Q: A phenylalanine sits in a loop of the copper resistance protein CopC from Alphaproteobacteria, beside a patch of strands. How does this minibinder meet it?

Target: MNHFLKLLTLVSFGTAVFSQALAHSDIEMTIPDNEAILEEVPETITIHMISKVRLTKVEMQYEDHPIVKIDISEYKKFQKEFTLTIETMGAGIYGIFWRALGQDGHPMNGSFTFTVIE

Starting binder: QQQREAEAARIAAAMTLEDFEQLLTELMSLVDRLEGSDDPDAVRVRRDFDEPGGRAKLYLILLEAIEVVERSEQ

Here is the predicted structure of the unmutated complex.
Amino acid sequence: MNHFLKLLTLVSFGTAVFSQALAHSDIEMTIPDNEAILEEVPETITIHMISKVRLTKVEMQYEDHPIVKIDISEYKKFQKEFTLTIETMGAGIYGIFWRALGQDGHPMNGSFTFTVIE
Amino acid sequence: QQQREAEAARIAAAMTLEDFEQLLTELMSLVDRLEGSDDPDAVRVRRDFDEPGGRAKLYLILLEAIEVVERSEQ
């Protein structure tokens, strides 16, 4: 089972592996908080992990636009906190999808969303 | 197959954190160089990189990625 099916099965297929990944959280907190409602688009997001990880991929989706990669090249070490610059797209729903590796090499992933109102 | 996996496990067990960070950096670079390729081996390498597995599996994927990139760039 691959990560596209993990993402799509919430919408299309509904596999247990994808559901487990979405229900599982290695995050202590995010800024914005998951499902936060904001009046302005933030220029950055912050992810606080429970343990040290190496980020391997972060993607953003604004509404139904194509998913874009967020630049993570600054973060080349295992650490708990990551602040990432995002492209401001205006009012709407933003989804953030991340992947990381723990210090033992096991993969982790998760997501959070926020909504910007006018 | 079993012999390669046992060797990879031995190597992974001996890795320091610095060794593992270097492995990840090199592997991510090689996987990026295979982006967009229709070569079945390149497709498999990219798929396997996304799947769970830990240090030993990542080391095996690195070895295959090196071979695929070298073959593709000859």
């Amino acid at each position: 089972m691959n990560h596209f099916l993990k993402l799509l099965t919430l919408v299309s297929f509904g596999t247990a592996v994808f559901s487990q990944a979405l229900a599982h959280s290695d995050i202590e907190m995010t800024i914005p908080d998951n499902e936060a409602i904001l009046e302005e688009v933030p220029e950055t997001i912050t992810i606080h992990m429970i343990s040290k990880v190496r980020l391997t991929k972060v993607e953003m989706q604004y509404e139904d636009h194509p998913i874009v990669k967020i630049d993570i090249s600054e973060y080349k070490k295992f650490q708990k906190e990551f602040t990432l610059t995002i492209e401001t797209m205006g009012a709407g729903i933003y989804g953030i999808f991340w992947r990381a590796l723990g210090q033992d090499g096991h993969p982790m992933n998760g997501s959070f969303t926020f909504t910007v109102i006018e | 197959q079993q012999q390669r996996e046992a060797e990879a496990a031995r190597i992974a067990a001996a890795m320091t954190l610095e060794d593992f960070e270097q492995l990840l950096t090199e592997l991510m670079s090689l996987v990026d160089r295979l982006e967009g390729s229709d070569d079945p081996d390149a497709v498999r390498v990219r798929r396997d990189f996304d799947e769970p597995g830990g240090r030993a599996k990542l080391y095996l994927i690195l070895l295959e990625a090196i071979e695929v990139v070298e073959r593709s760039e000859q």

A: The binder's helix 2 rests on that residue, Phe78, and neighbouring strands, while helices 3 and 4 reach the target's Arg99 and Gln103. All structures and outcomes here are model predictions, untested by experiment.

Q: What does Leu17Ile/Arg55Lys/Leu58Ile do to the binder? Leu17 lies against the target's Phe78, Arg55 hydrogen-bonds to its Gln103 backbone, and Leu58 grazes its Leu101.

A: It is predicted to bind far worse. No reliable complex emerges, and the three changes cannot be judged separately.

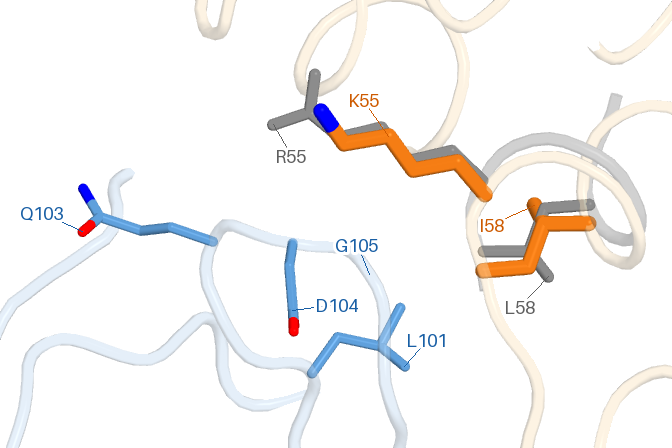
Arg55Lys and Leu58Ile overlaid on the earlier pose near Leu101 and Gln103, with old side chains gray, new ones orange and target residues blue. Each close-up shows one of several predicted models, with close polar atoms joined by dashes; only those that persist from model to model count as bonds in the text.

Q: And Leu17Tyr/Phe20Leu/Pro52Leu? Leu17 and Phe20 share the target's Phe78, Phe20 also meets Gly105, and Pro52, in a loop, touches Pro107.

A: Predicted binding is about unchanged. Tyr17 and Leu20 still cover Phe78, and Leu52 adds the target's Leu101, perhaps offsetting the lost Gly105 contact and the binder's lost Asp50 salt bridge. The starting sequence remains the working design.

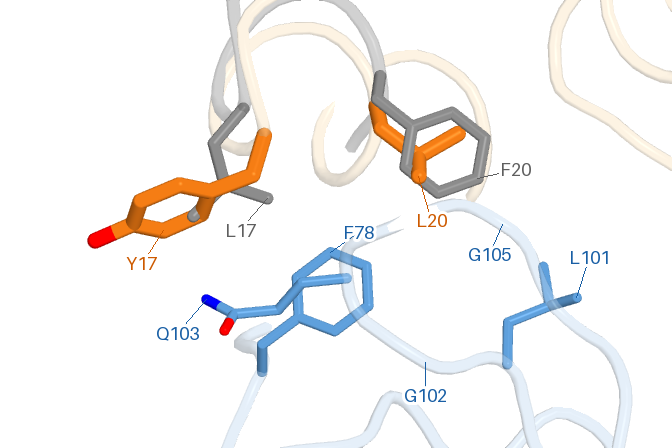
Phe20Leu and Leu17Tyr near the target's Phe78 and Gly105.

Q: What about Phe20Ala/Glu51Lys/Arg55Lys? Phe20 meets the target's Phe78 and Arg55 its Gln103, while Glu51 has no regular partner.

A: The predicted effect is strongly negative, with no dependable placement. Alanine probably leaves Phe78 less covered, though the other changes may contribute.

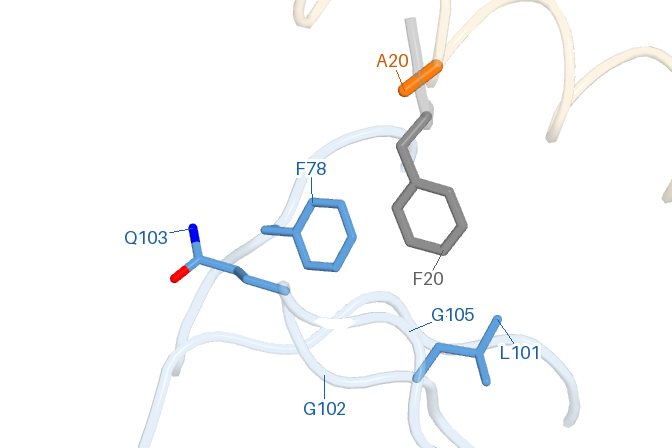
Phe20Ala overlaid on the earlier pose near the target's Phe78.

Q: How does Glu35Lys/Phe49Asn/Gly54Ile fare? Glu35 pairs with the target's Lys69, Phe49 brushes Arg99, and Gly54 skims Asp104 and Gly105.

A: It is a much poorer predicted binder, and its position is uncertain. Lysine facing lysine could repel, and isoleucine could strain the binder's loop.

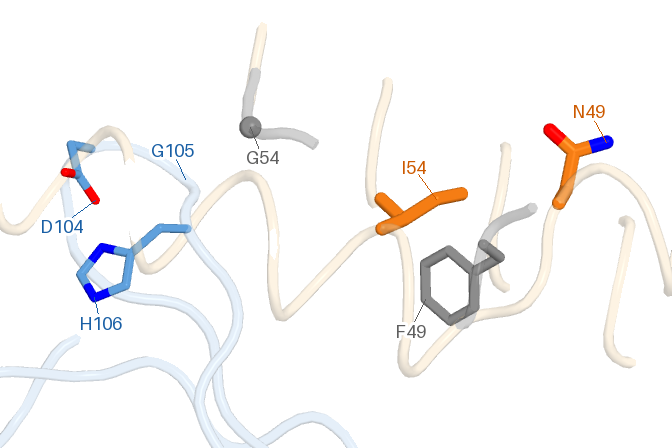
Gly54Ile and Phe49Asn overlaid on the earlier pose near the target's Asp104 and Gly105.

Q: Take Asp50Glu alone. Asp50, in helix 3, holds the target's Arg99 through a salt bridge, packing and a backbone hydrogen bond.

A: This is predicted to impair binding severely, leaving no trustworthy arrangement. The charge is the same, so the extra length may fit badly in these surroundings.

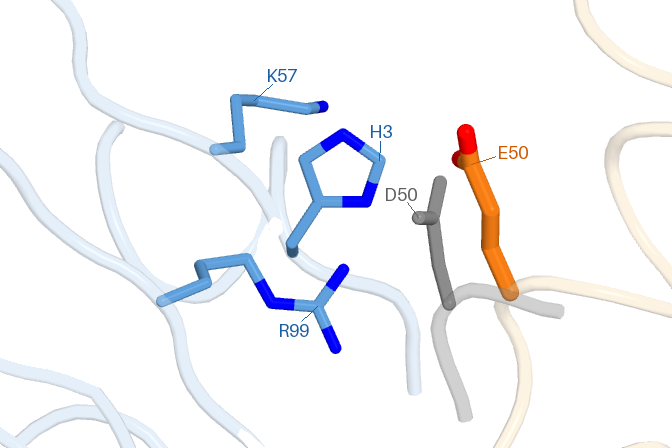
Asp50Glu overlaid on the earlier pose near the target's Lys57 and Arg99.

Q: What of Thr25Ser, where the threonine in helix 2 hydrogen-bonds to the target's Arg54?

A: It is predicted to bind much worse and cannot be placed reliably. Serine keeps the hydroxyl, so threonine's methyl may help to pack or orient it.

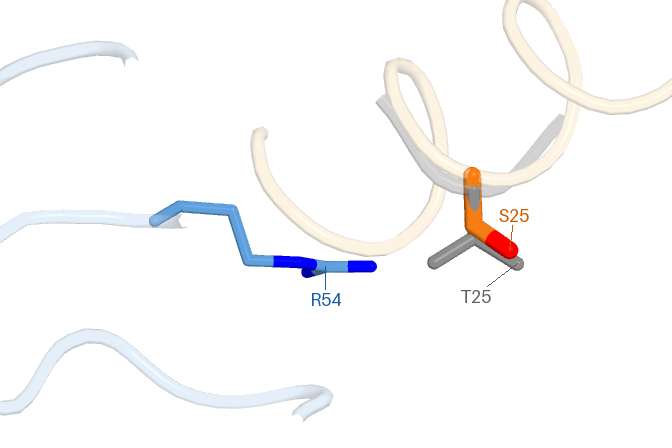
Thr25Ser overlaid on the earlier pose beside the target's Arg54.

Q: And Phe20Trp/Glu35Asn/Arg55Lys, at positions touching the target's Phe78, Lys69 and Gln103 respectively?

A: The predicted effect is heavily negative, with the complex unresolved. Asparagine cannot form the salt bridge, but that is only one possible cause.

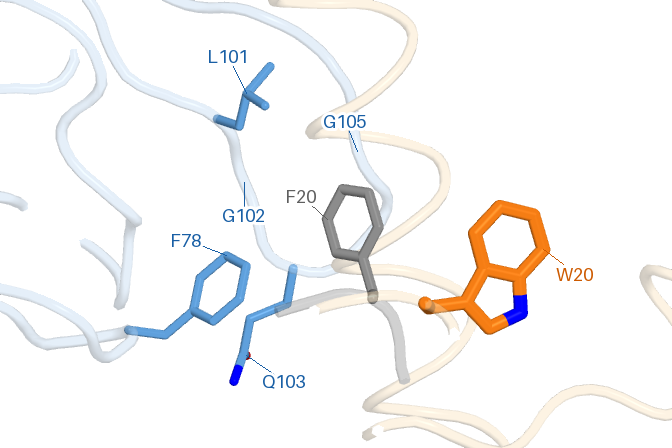
Phe20Trp overlaid on the earlier pose near the target's Phe78 and Gln103.

Q: The binder's Lys57, in helix 4, makes no consistent target contact. What does Lys57Arg do?

A: It makes a far poorer predicted binder, without a settled position. The contacts do not explain this.

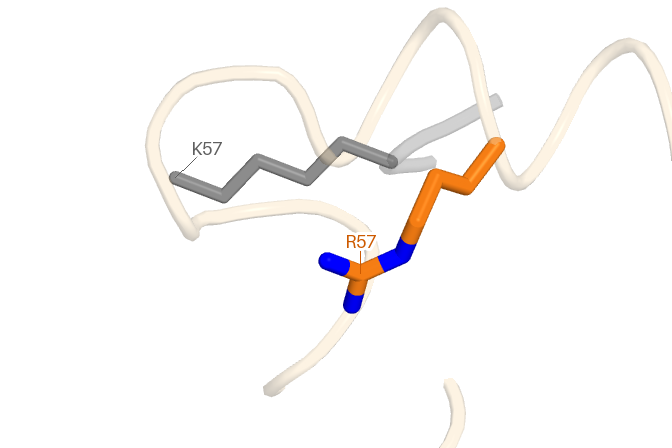
Lys57Arg, with no target residue close enough to draw.

Q: What about Arg55Asn? The arginine, also in helix 4, hydrogen-bonds to the target's Gln103 backbone.

A: It is predicted to improve binding greatly and becomes the working design. Asn55 hydrogen-bonds to the backbones of Gln103 and Gly105, and lies against Asp104, bonding to it backbone to backbone. The short amide seems to draw this target loop close. The binder's Phe20 also gains Gln103, Phe49 gains Leu101, and Glu21 adds a backbone hydrogen bond to Arg54.

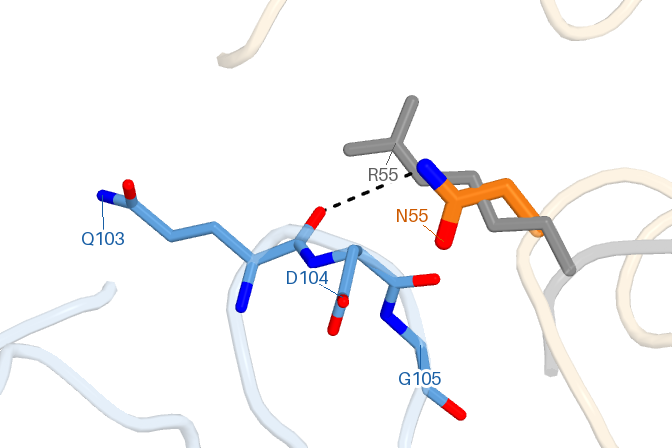
Arg55Asn beside the target's Gln103, Asp104 and Gly105.

Q: How about Leu24Gln/Phe49Asn/Asn55His? Leu24 sits against the target's Arg54, Phe78 and Leu101, Phe49 against Thr56 and Leu101, and Asn55 holds the Gln103 loop.

A: This variant is predicted to bind far worse, with no credible docking. Two polar replacements plausibly spoil the hydrophobic cover over Leu101, and histidine may miss asparagine's bonds.

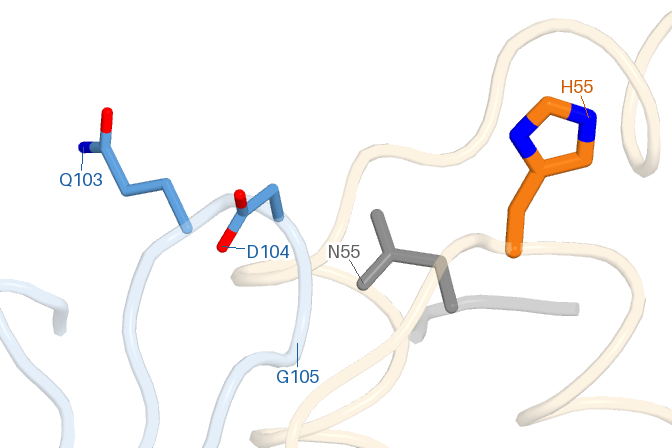
Asn55His overlaid on the earlier pose near the target's Gln103, Asp104 and Gly105.

Q: What does Asp50Glu do alongside Asn55? Asp50 now only grazes the target's Arg99 and Pro107.

A: The predicted effect is roughly neutral, so it is not kept. Glu50 forms salt bridges with the target's Lys57 and Arg99, while the binder's Phe20 loses Gln103. Tolerance for glutamate evidently depends on its neighbours.

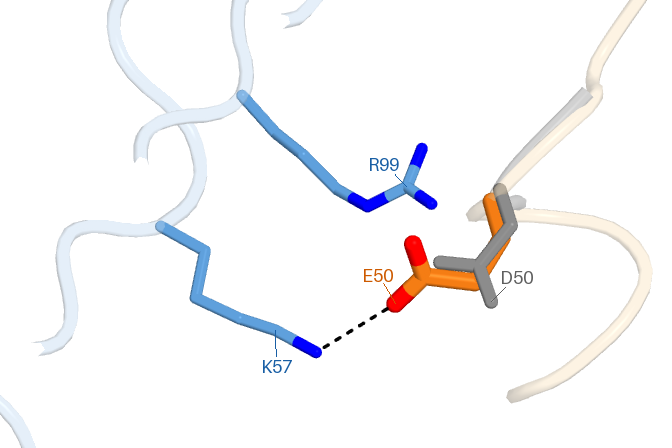
Asp50Glu with the target's Lys57 and Arg99.

Q: And Leu17Pro/Thr25Ala/Asp50Val? Leu17 touches the target's Phe78 and Gln103, Thr25 its Arg54 and Lys76, and Asp50 brushes Arg99.

A: These changes are predicted to impair binding sharply, and no firm complex results. Proline may disturb helix 2, and alanine lacks the hydroxyl for Arg54.

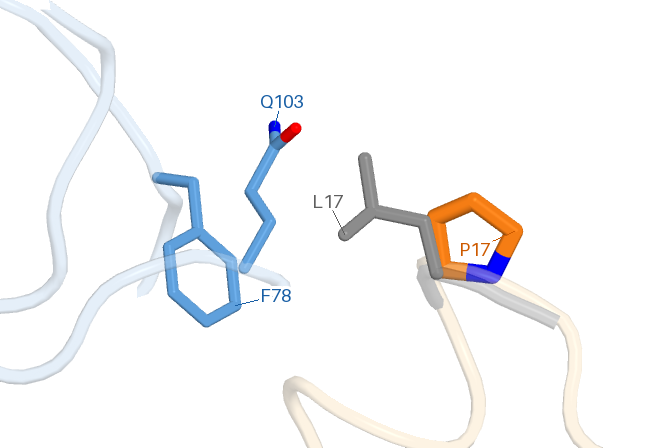
Leu17Pro overlaid on the earlier pose near the target's Phe78 and Gln103.

Q: What about Leu17Tyr alone, replacing the leucine between the target's Phe78 and Gln103?

A: It is a much poorer predicted binder. Tyr17 keeps Gln103 but loses Phe78. It kept Phe78 in the variant carrying Leu20, so the ring may need room that the binder's Phe20 denies it.

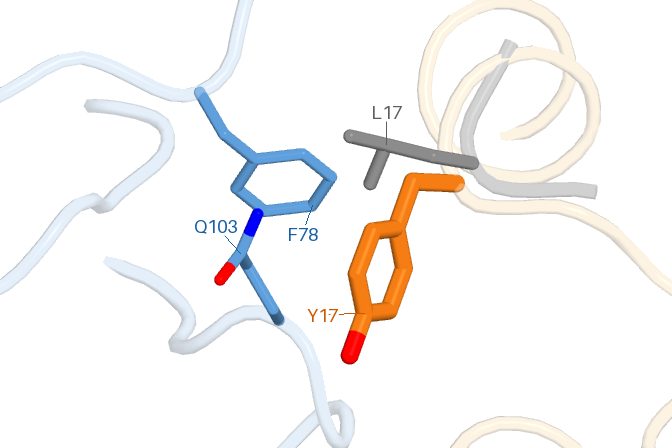
Leu17Tyr beside the target's Phe78 and Gln103.

Q: How does Phe20Trp/Asp50Trp/Gly53Gln compare? Phe20 contacts the target's Phe78 and Gln103, while Asp50 skims Arg99 and Pro107, and Gly53 skims Gly105.

A: It is predicted to bind about equally well and is not adopted. Trp50 spreads over the target's Thr56, Lys57 and Arg99, and Gln53 adds little. That new surface may compensate for Trp20 scarcely reaching Phe78 and the binder's Phe49 and Pro52 leaving Leu101.

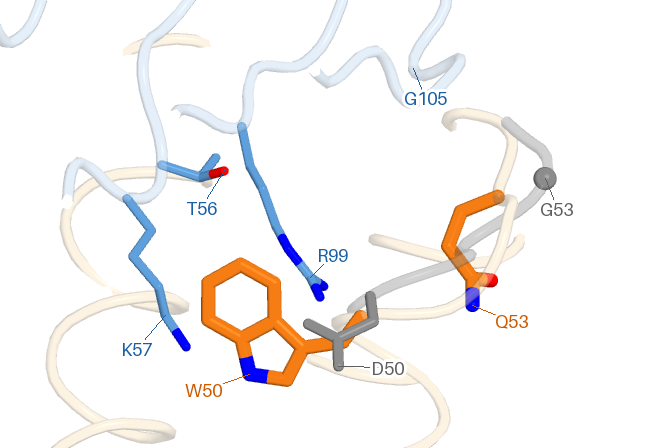
Asp50Trp and Gly53Gln near the target's Thr56, Lys57, Arg99 and Gly105.

Q: And Phe20Met/Thr25Ser/Asn55Gln, at positions meeting the target's Phe78, Arg54 and Gln103 loop?

A: The predicted effect is strongly negative, and the placement is doubtful. Thr25Ser was already damaging alone, and glutamine may overshoot asparagine's backbone partners.

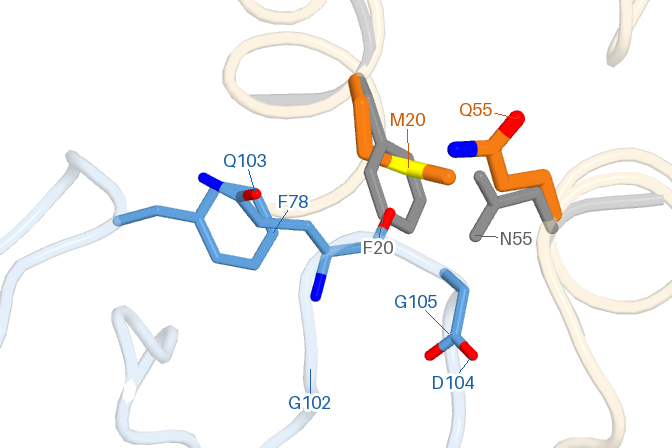
Asn55Gln and Phe20Met overlaid on the earlier pose near the target's Phe78 and Gln103.

Q: What of Asp50Glu/Pro52Ala/Asn55Arg? Asp50 grazes the target's Arg99 and Pro107, Pro52 rests on Leu101 and Pro107, and Asn55 bonds to Gln103, Asp104 and Gly105.

A: This is a better predicted binder and becomes the working design. Glu50 pairs with the target's Lys57, Ala52 makes only light contact, and Arg55 bonds to the Gln103 and Asp104 backbones. The binder's Gly54 gains a backbone bond with Gly105, though Phe49 loses Leu101. Only Ala52 separates this sequence from the starting design with Asp50Glu, which fared badly, so removing proline may let the loop settle against the target.

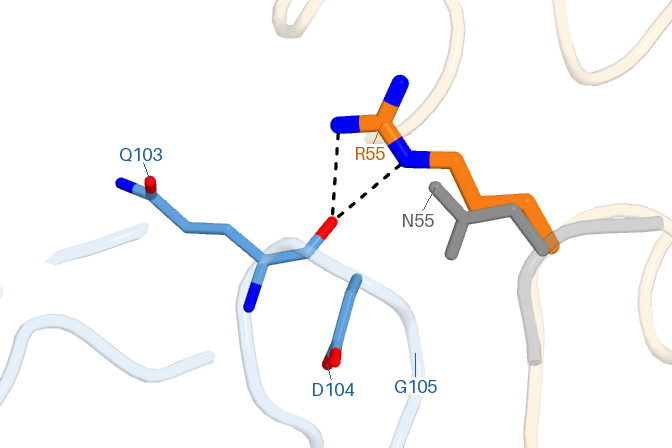
Asn55Arg beside the target's Gln103, Asp104 and Gly105.

Q: What does Glu21Leu do? Glu21 forms a salt bridge with the target's Lys77, packs against it and Phe78, and hydrogen-bonds to Arg54 and the Phe78 backbone.

A: It is predicted to bind far worse, with no stable placement. Leucine can form neither the salt bridge nor a side-chain hydrogen bond, which probably removes an anchor for helix 2.

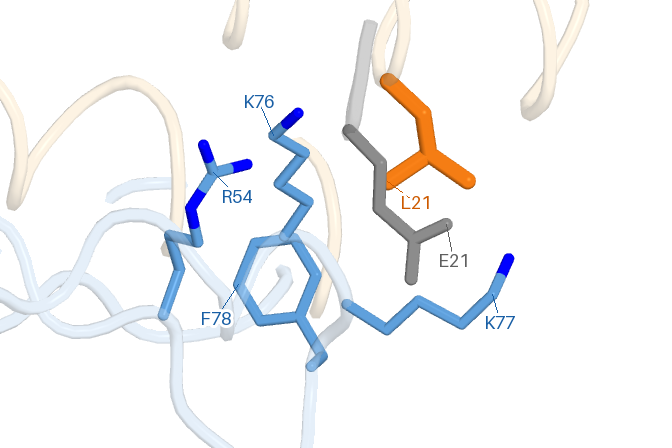
Glu21Leu overlaid on the earlier pose near the target's Arg54, Lys77 and Phe78.

Q: And Ala52His, where the alanine lightly touches the target's Leu101, Gly105 and Pro107?

A: The change is predicted to impair binding greatly, leaving the complex uncertain. Leucine was tolerated here in an earlier variant, so histidine's polarity or shape may matter more than size.

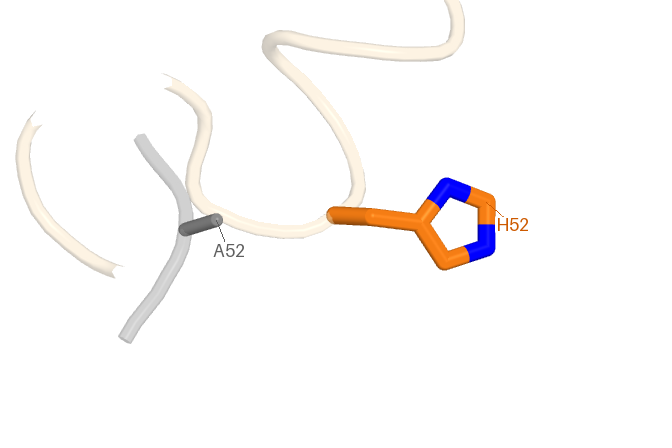
Ala52His overlaid on the earlier pose, with no target residue close enough to draw.

Q: Which design comes out best?

A: The one carrying Asp50Glu/Pro52Ala, with position 55 back at arginine. It is predicted to bind far better than the start, with a confidently modelled interface.

Final binder: QQQREAEAARIAAAMTLEDFEQLLTELMSLVDRLEGSDDPDAVRVRRDFEEAGGRAKLYLILLEAIEVVERSEQ

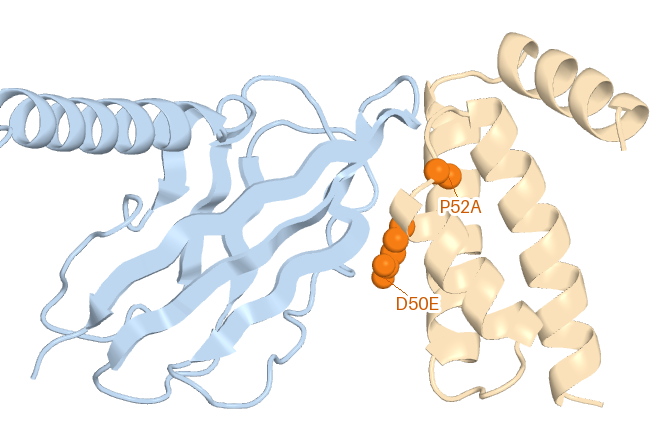
The final complex, with target pale blue, binder pale orange and side chains differing from the start as orange spheres.

Q: What does this target want from a binder?

A: The predictions favor hydrophobic Leu17, Phe20 and Leu24 around the target's Phe78, with Leu24 and Leu58 covering Leu101, and Met28 and Phe49 on Thr56. Around them, the binder's Glu21, Glu35 and Glu50 pair with the target's Lys77, Lys69 and Lys57, and Thr25 hydrogen-bonds to Arg54. The target's Gln103 to Gly105 stretch offers backbone hydrogen bonds, taken up by Asn55, or by Gly54 and Arg55 alongside Glu50 and Ala52.

They disfavor losing the acid at binder position 21, trimming Thr25, and placing tyrosine at 17 beside Phe20, histidine at 52 or arginine at 57. Even conservative changes can be costly, and positions 50, 52 and 55 are best chosen together.